User: The target is a CENP-V/GFA domain-containing protein from Caulobacterales.

Target sequence: MATHQGGCQCGQVRYTVEVELDNLITCNCSRCGKLGSILAFAPASAFTLQQGGEALTEYRFNTHKISHLFCQTCGIESFGRGVGPGGAEMAAINVRCLDDVDVFALKPHQFDGKSR

Starting nanobody, numbered sequentially: DVQLVESGGGLVQAGGSLRVSCAASGRTSSIKIMGWFRQAPGKEREFVAAIYTNYPMSYYADSVKGRFTISRDSAKNTVYLQMNSLKPEDTAVYYCAADKYLFGLGSGDPKDVDYWGQGTQVTVSS

Here is the predicted structure of the unmutated complex.
Amino acid sequence: MATHQGGCQCGQVRYTVEVELDNLITCNCSRCGKLGSILAFAPASAFTLQQGGEALTEYRFNTHKISHLFCQTCGIESFGRGVGPGGAEMAAINVRCLDDVDVFALKPHQFDGKSR
Amino acid sequence: DVQLVESGGGLVQAGGSLRVSCAASGRTSSIKIMGWFRQAPGKEREFVAAIYTNYPMSYYADSVKGRFTISRDSAKNTVYLQMNSLKPEDTAVYYCAADKYLFGLGSGDPKDVDYWGQGTQVTVSS
Repeated sequence: MATHQGGCQCGQVRYTVEVELDNLITCNCSRCGKLGSILAFAPASAFTLQQGGEALTEYRFNTHKISHLFCQTCGIESFGRGVGPGGAEMAAINVRCLDDVDVFALKPHQFDGKSR
Repeated sequence: DVQLVESGGGLVQAGGSLRVSCAASGRTSSIKIMGWFRQAPGKEREFVAAIYTNYPMSYYADSVKGRFTISRDSAKNTVYLQMNSLKPEDTAVYYCAADKYLFGLGSGDPKDVDYWGQGTQVTVSS
């Protein structure tokens, strides 16, 4: 388990997260498919927003339970929030936005979000 | 791929205790979360408890908090559910579940679970 740092393009949103990058997904749901994000998931307790909470704009669609968070300045959705086990909060990490990640070396799995 | 085998179910009086276990075999290194769902007759399968394989956290449905404890033996790839203070409404088939992603167990939606066991019957008599 490694600690990664990440954030948006302009630098206003910054965070750290403990997460493994071995079970990555790309999702075909209506937002994720257009965004092109590569996702890893971690419990909220493994995620620390270091700055830029005030720069985030929230977008919810469908069930209003999924919180898509993007930087109001540069538009980058570097992470989102969702519901984890027992109703606990979970972080959805866009691994494209992690520092020192070679995105071209990643091997994400295709996840059919439309059918679920 | 991954196989999950439950054991330890049975008949117990209300107020009693029972421990069920689930052994995972096969390609278990990909599993990120393990846990338990249960299904009473005529009802949907519902989340009971989950434990991460790589984080020191476990989670419980509100209906079982304080009565049930999930634990894991990583050397044996086995999870346990210790059920105390059992009630007749705990009567169900208990299914072991495992997920390579946090969706199924995390979402509470059984359709998102990657692997299921065959289930073990727990019956609590009044």

Expert: All structures and binding outcomes here are predictions, with no measurements behind them.

User: How do p.Tyr55Phe and p.Tyr59Phe alter the binder's interaction with the target?

Expert: In CDR2, Tyr55 touches target Met1, Glu18, Pro43 and Ala46 and hydrogen-bonds to the Glu18 backbone, while Tyr59 meets target Pro85 and Ala88. The predicted interaction is diminished, so the starting design stays. No reliable binding mode emerges, but losing the hydroxyl behind that hydrogen bond may contribute.

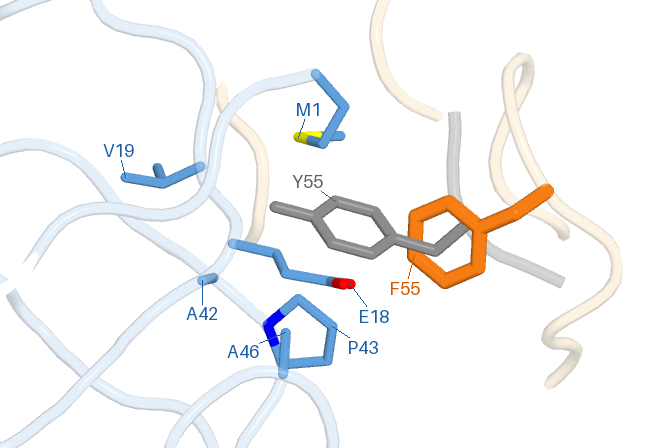
Substitution p.Tyr55Phe is overlaid on the earlier pose, with the old side chain gray, the new one orange, and target residues including Glu18 and Pro43 blue. Only one of the repeated predictions is pictured each time, with dashes for its possible hydrogen bonds; only those that persist from model to model count as bonds in the text.

User: Are p.Asn54Lys and p.Gly106Ile likely to harm binding?

Expert: Asn54 in CDR2 touches target Met1 and hydrogen-bonds to Glu20; Gly106 in CDR3 grazes target Val83, Gly84 and Pro85. No, the pair is predicted to help, and becomes the current lead. Lys54 forms a salt bridge with target Glu20, and Ile106 reaches target Met90. Charge pairing or hydrophobic contact could explain the gain, as could a new hydrogen bond from binder Lys65 to the target's Gly86 backbone.

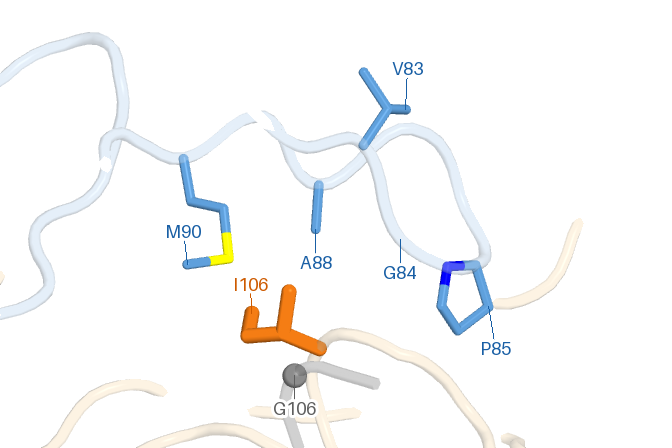
Substitution p.Gly106Ile is shown with target Pro85 and Met90.

User: What's the verdict on p.Lys32Ser with p.Phe103Gly?

Expert: Lys32 in CDR1 forms salt bridges with target Glu20 and Asp22; Phe103 in CDR3 rests against target Ile25, Phe41 and Phe111. Unfavourable, with far weaker predicted binding than the current lead. The binder cannot be placed confidently, plausibly because both a complementary charge and a hydrophobic anchor disappear.

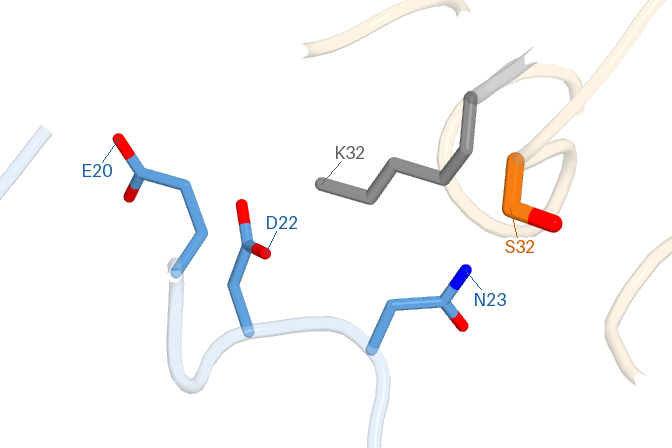
Substitution p.Lys32Ser is shown with target Glu20, Asp22 and Asn23.

User: Evaluate p.Lys100Thr with p.Gly108Thr: better, worse or equivalent?

Expert: In CDR3, Lys100 makes a backbone hydrogen bond to target Asn23, and Gly108 skims target Pro85. A worse binder, by prediction. Thr100 keeps the bond and Thr108 leans on that proline, but binder Lys65 loses target Gly86. Replacing the flexible glycine may shift the fit.

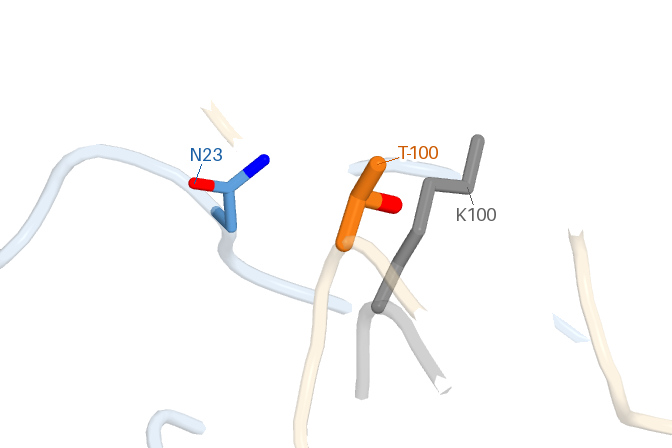
Substitution p.Lys100Thr is shown with target Asn23.

User: Suppose p.Tyr55Asn and p.Lys111Ser are introduced. What happens to binding?

Expert: Tyr55 lies against target Met1, Pro43 and Ala46 and bonds to Glu18; Lys111 in CDR3 makes a backbone hydrogen bond to target Arg116. Binding is expected to weaken greatly. The new arrangement is uncertain, though asparagine is probably too short to cover the ring's patch.

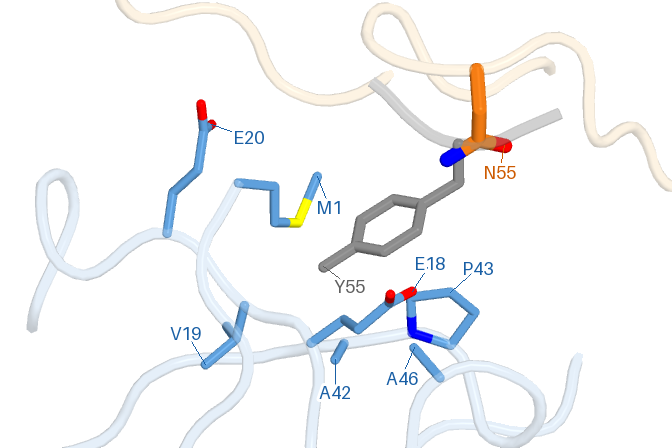
Substitution p.Tyr55Asn is overlaid on the earlier pose, near target Met1, Glu18 and Pro43.

User: How do p.Tyr55Arg and p.Gly108Ala alter the interaction?

Expert: Tyr55 covers that same patch, and Gly108 just reaches target Pro85. The modelled interaction is greatly diminished. Arg55 keeps the backbone bond to target Glu18 and adds a salt bridge there, but loses Ala46; Ala108 meets target Pro85. These contacts hardly explain such a drop, so ring shape or glycine's flexibility may matter.

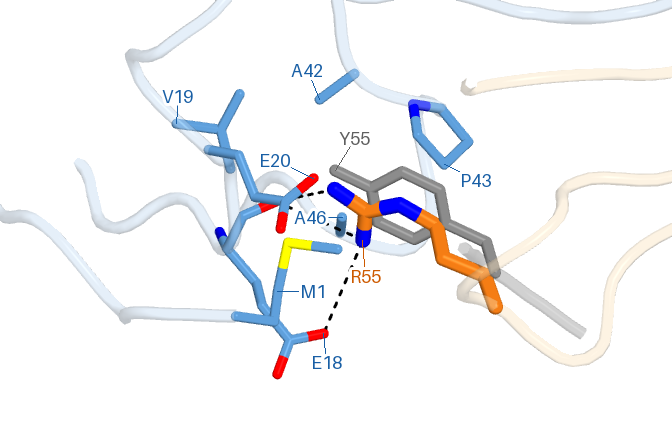
Substitution p.Tyr55Arg is shown with target Glu18, Pro43 and Ala46.

User: Are p.Lys54Trp and p.Phe103Trp likely to be harmful?

Expert: Lys54 pairs with target Glu20, and Phe103 contacts target Ile25, Phe41 and Phe111. Yes, they are predicted to be very harmful. No dependable complex results. The salt bridge is no longer possible, and either tryptophan may be too bulky.

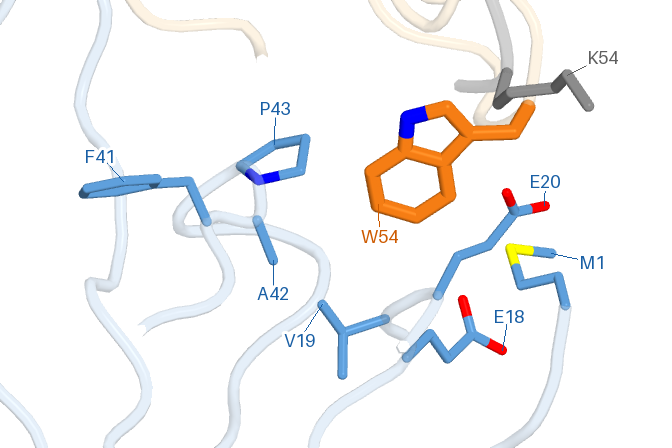
Substitution p.Lys54Trp is shown with target Met1 and Glu20.

User: What's the verdict on p.Tyr55Ser, p.Leu102Val and p.Ser107Asp?

Expert: Tyr55 occupies its patch around target Pro43. In CDR3, Leu102 touches target Phe41, and Ser107 brushes the target's Lys65 and Pro85. Unfavourable, with much weaker computed binding. The placement is unresolved, but shortening two contact residues probably buries less nonpolar surface.

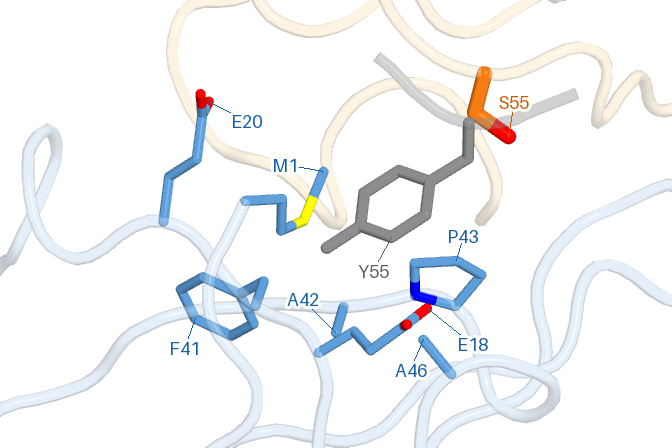
Substitution p.Tyr55Ser is overlaid on the earlier pose, near target Glu18, Pro43 and Ala46.

User: Do p.Tyr101Asp and p.Ser107Gly make a better, worse or equivalent binder?

Expert: Tyr101 in CDR3 lies across target Asn23, Ile25 and His109, while Ser107 has only those glancing contacts. A far worse binder is predicted. There is no trustworthy pose, though a small, charged aspartate seems a poor replacement for a ring beside isoleucine.

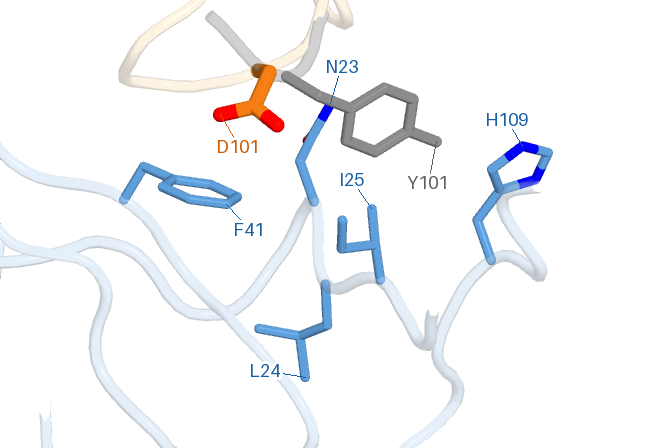
Substitution p.Tyr101Asp is overlaid on the earlier pose, near target Asn23, Ile25 and His109.

User: What would happen with p.Ser30Asp, p.Tyr52Phe and p.Ile106Leu?

Expert: Ser30 in CDR1 makes a backbone hydrogen bond to target Asn23, Tyr52 in CDR2 touches target Pro43, and Ile106 meets target Met90. Predicted binding changes little, so the current lead stays. Those contacts persist, and Phe52 also reaches the methionine. Backbone bonding and similar side chains probably explain the tolerance.

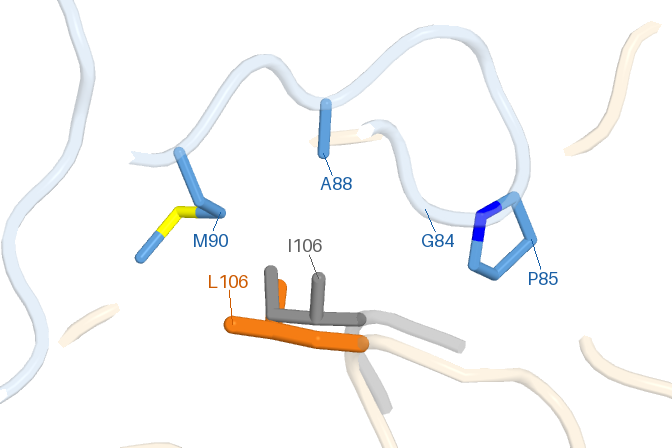
Substitution p.Ile106Leu is shown with target Ala88 and Met90.

User: How do p.Lys100Ser and p.Gly108Arg affect the interaction?

Expert: Lys100 has its backbone bond to target Asn23, and Gly108 sits at the edge of target Pro85. The predicted interaction is sharply diminished. No clear binding mode appears; arginine may crowd the loop, or Lys100 may have a role its contacts do not reveal.

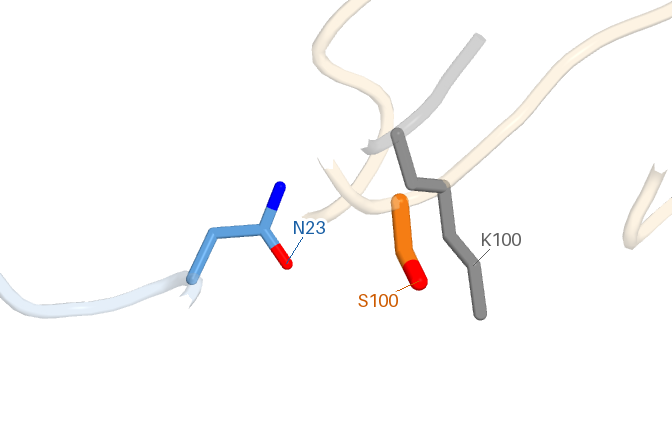
Substitution p.Lys100Ser is shown with target Asn23.

User: Are p.Tyr52Trp, p.Ser107Thr and p.Lys111Arg likely to harm binding?

Expert: Tyr52 contacts target Pro43, Ser107 grazes target Lys65 and Pro85, and Lys111 has a backbone bond to target Arg116. No, they are predicted to be beneficial, and all three enter the current lead. Trp52 spans target Phe41, Ala42 and Pro43, while Thr107 stays peripheral and Arg111 keeps the bond. The broader ring is a plausible contributor, and the gain comes despite binder Lys32 losing its salt bridges.

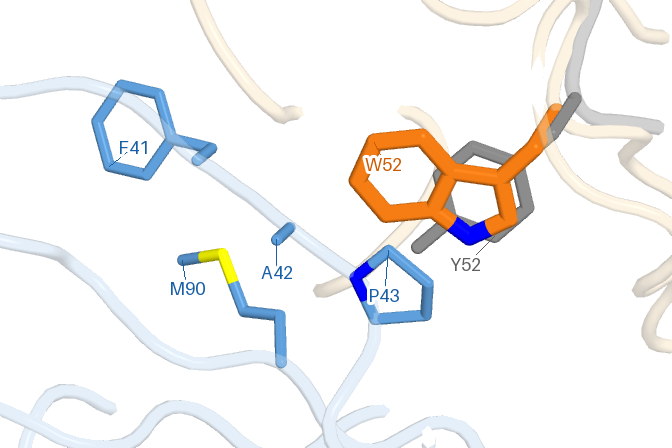
Substitution p.Tyr52Trp is shown with target Phe41, Ala42, Pro43 and Met90.

User: What's the verdict on p.Phe103Ile with p.Ile106Ala?

Expert: In the current lead, Phe103 now touches target Phe41, Ile66 and Met90, and Ile106 shares that methionine. Favourable: predicted binding improves, and both substitutions are kept. Ile103 reclaims the target's Ile25, Phe41 and Phe111 patch, Ala106 still meets target Met90, and binder Lys32 regains its salt bridges. Smaller hydrophobic residues may fit better alongside binder Trp52.

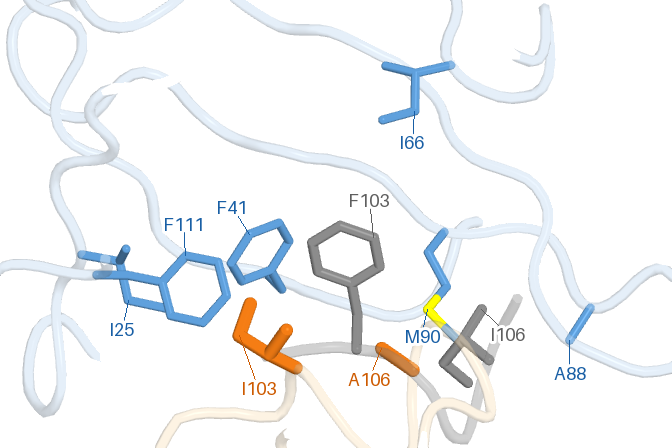
Substitutions p.Phe103Ile and p.Ile106Ala are shown with target Ile25, Phe41, Met90 and Phe111.

User: Evaluate p.Tyr55Phe with p.Tyr101Gly: better, worse or equivalent?

Expert: Tyr55 bonds to the target's Glu18 backbone amid Met1, Ala42, Pro43 and Ala46; Tyr101 covers target Asn23, Ile25 and His109. A much worse binder is expected. Phe55 keeps most contacts but loses the hydrogen bond, and Gly101 scarcely reaches the target. Either loss could be responsible.

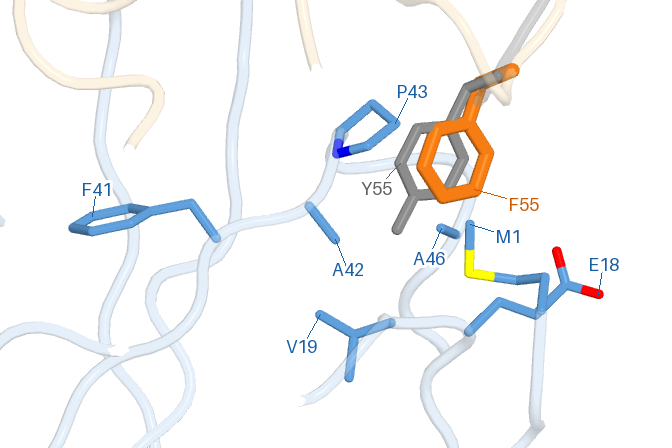
Substitution p.Tyr55Phe is shown with target Met1, Glu18 and Pro43.

User: Suppose p.Trp52Met, p.Lys54Trp and p.Gly108Met are introduced. What happens?

Expert: Trp52 covers target Phe41, Ala42, Pro43 and Met90, Lys54 pairs with target Glu20, and Gly108 skims target Pro85. Binding is predicted to weaken greatly. Met52 retains only target Pro43, Trp54 spreads wider without a salt bridge, and Met108 adds little. Binder Tyr55 also trades its backbone partner, target Glu18, for Ser45. The added bulk apparently cannot offset these losses.

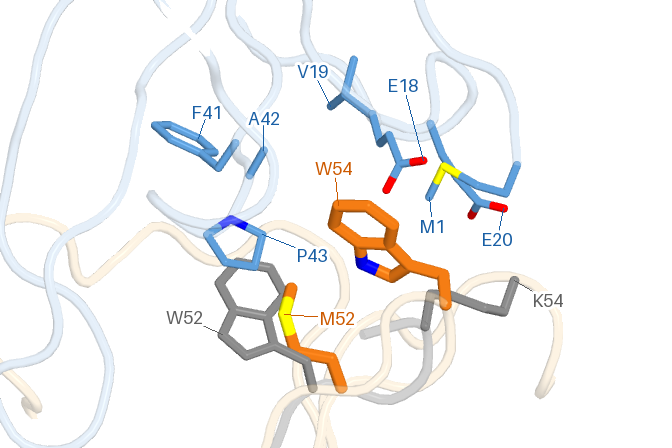
Substitutions p.Lys54Trp and p.Trp52Met are shown with target Glu20, Phe41 and Pro43.

User: Which design is best overall?

Expert: It carries p.Tyr52Trp, p.Asn54Lys, p.Phe103Ile, p.Gly106Ala, p.Ser107Thr and p.Lys111Arg. Its interface is confidently modelled, and it is predicted to bind far better than the start.

Its sequence: DVQLVESGGGLVQAGGSLRVSCAASGRTSSIKIMGWFRQAPGKEREFVAAIWTKYPMSYYADSVKGRFTISRDSAKNTVYLQMNSLKPEDTAVYYCAADKYLIGLATGDPRDVDYWGQGTQVTVSS

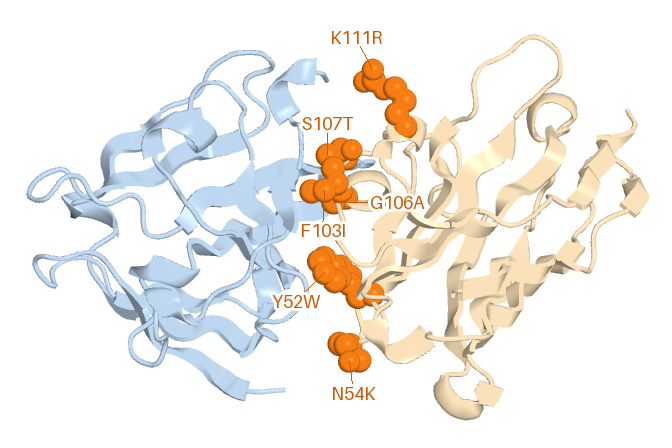
The whole final complex shows the target in pale blue and the binder in pale orange, with side chains that differ from the start as orange spheres.

User: What does this target want from a binder?

Expert: Every round combines substitutions, so individual roles are inferred. In CDR2, the predictions favour a broad aromatic at 52 over target Phe41 to Pro43, lysine at 54 against target Glu20, and tyrosine at 55, offering both a ring and a hydrogen bond to target Glu18.

In CDR3, they favour Tyr101 beside target Ile25, Leu102 and a medium-sized hydrophobic residue at 103 around target Phe41, and an aliphatic residue at 106 against target Met90, where alanine suffices. Binder Lys32 and Asp112 add charge pairing, the former with target Glu20 and Asp22, the latter with target Arg116.

The predictions argue against replacing binder Tyr55, Lys100, Tyr101 or Gly108, against tryptophan at 54, and against either glycine or tryptophan at 103.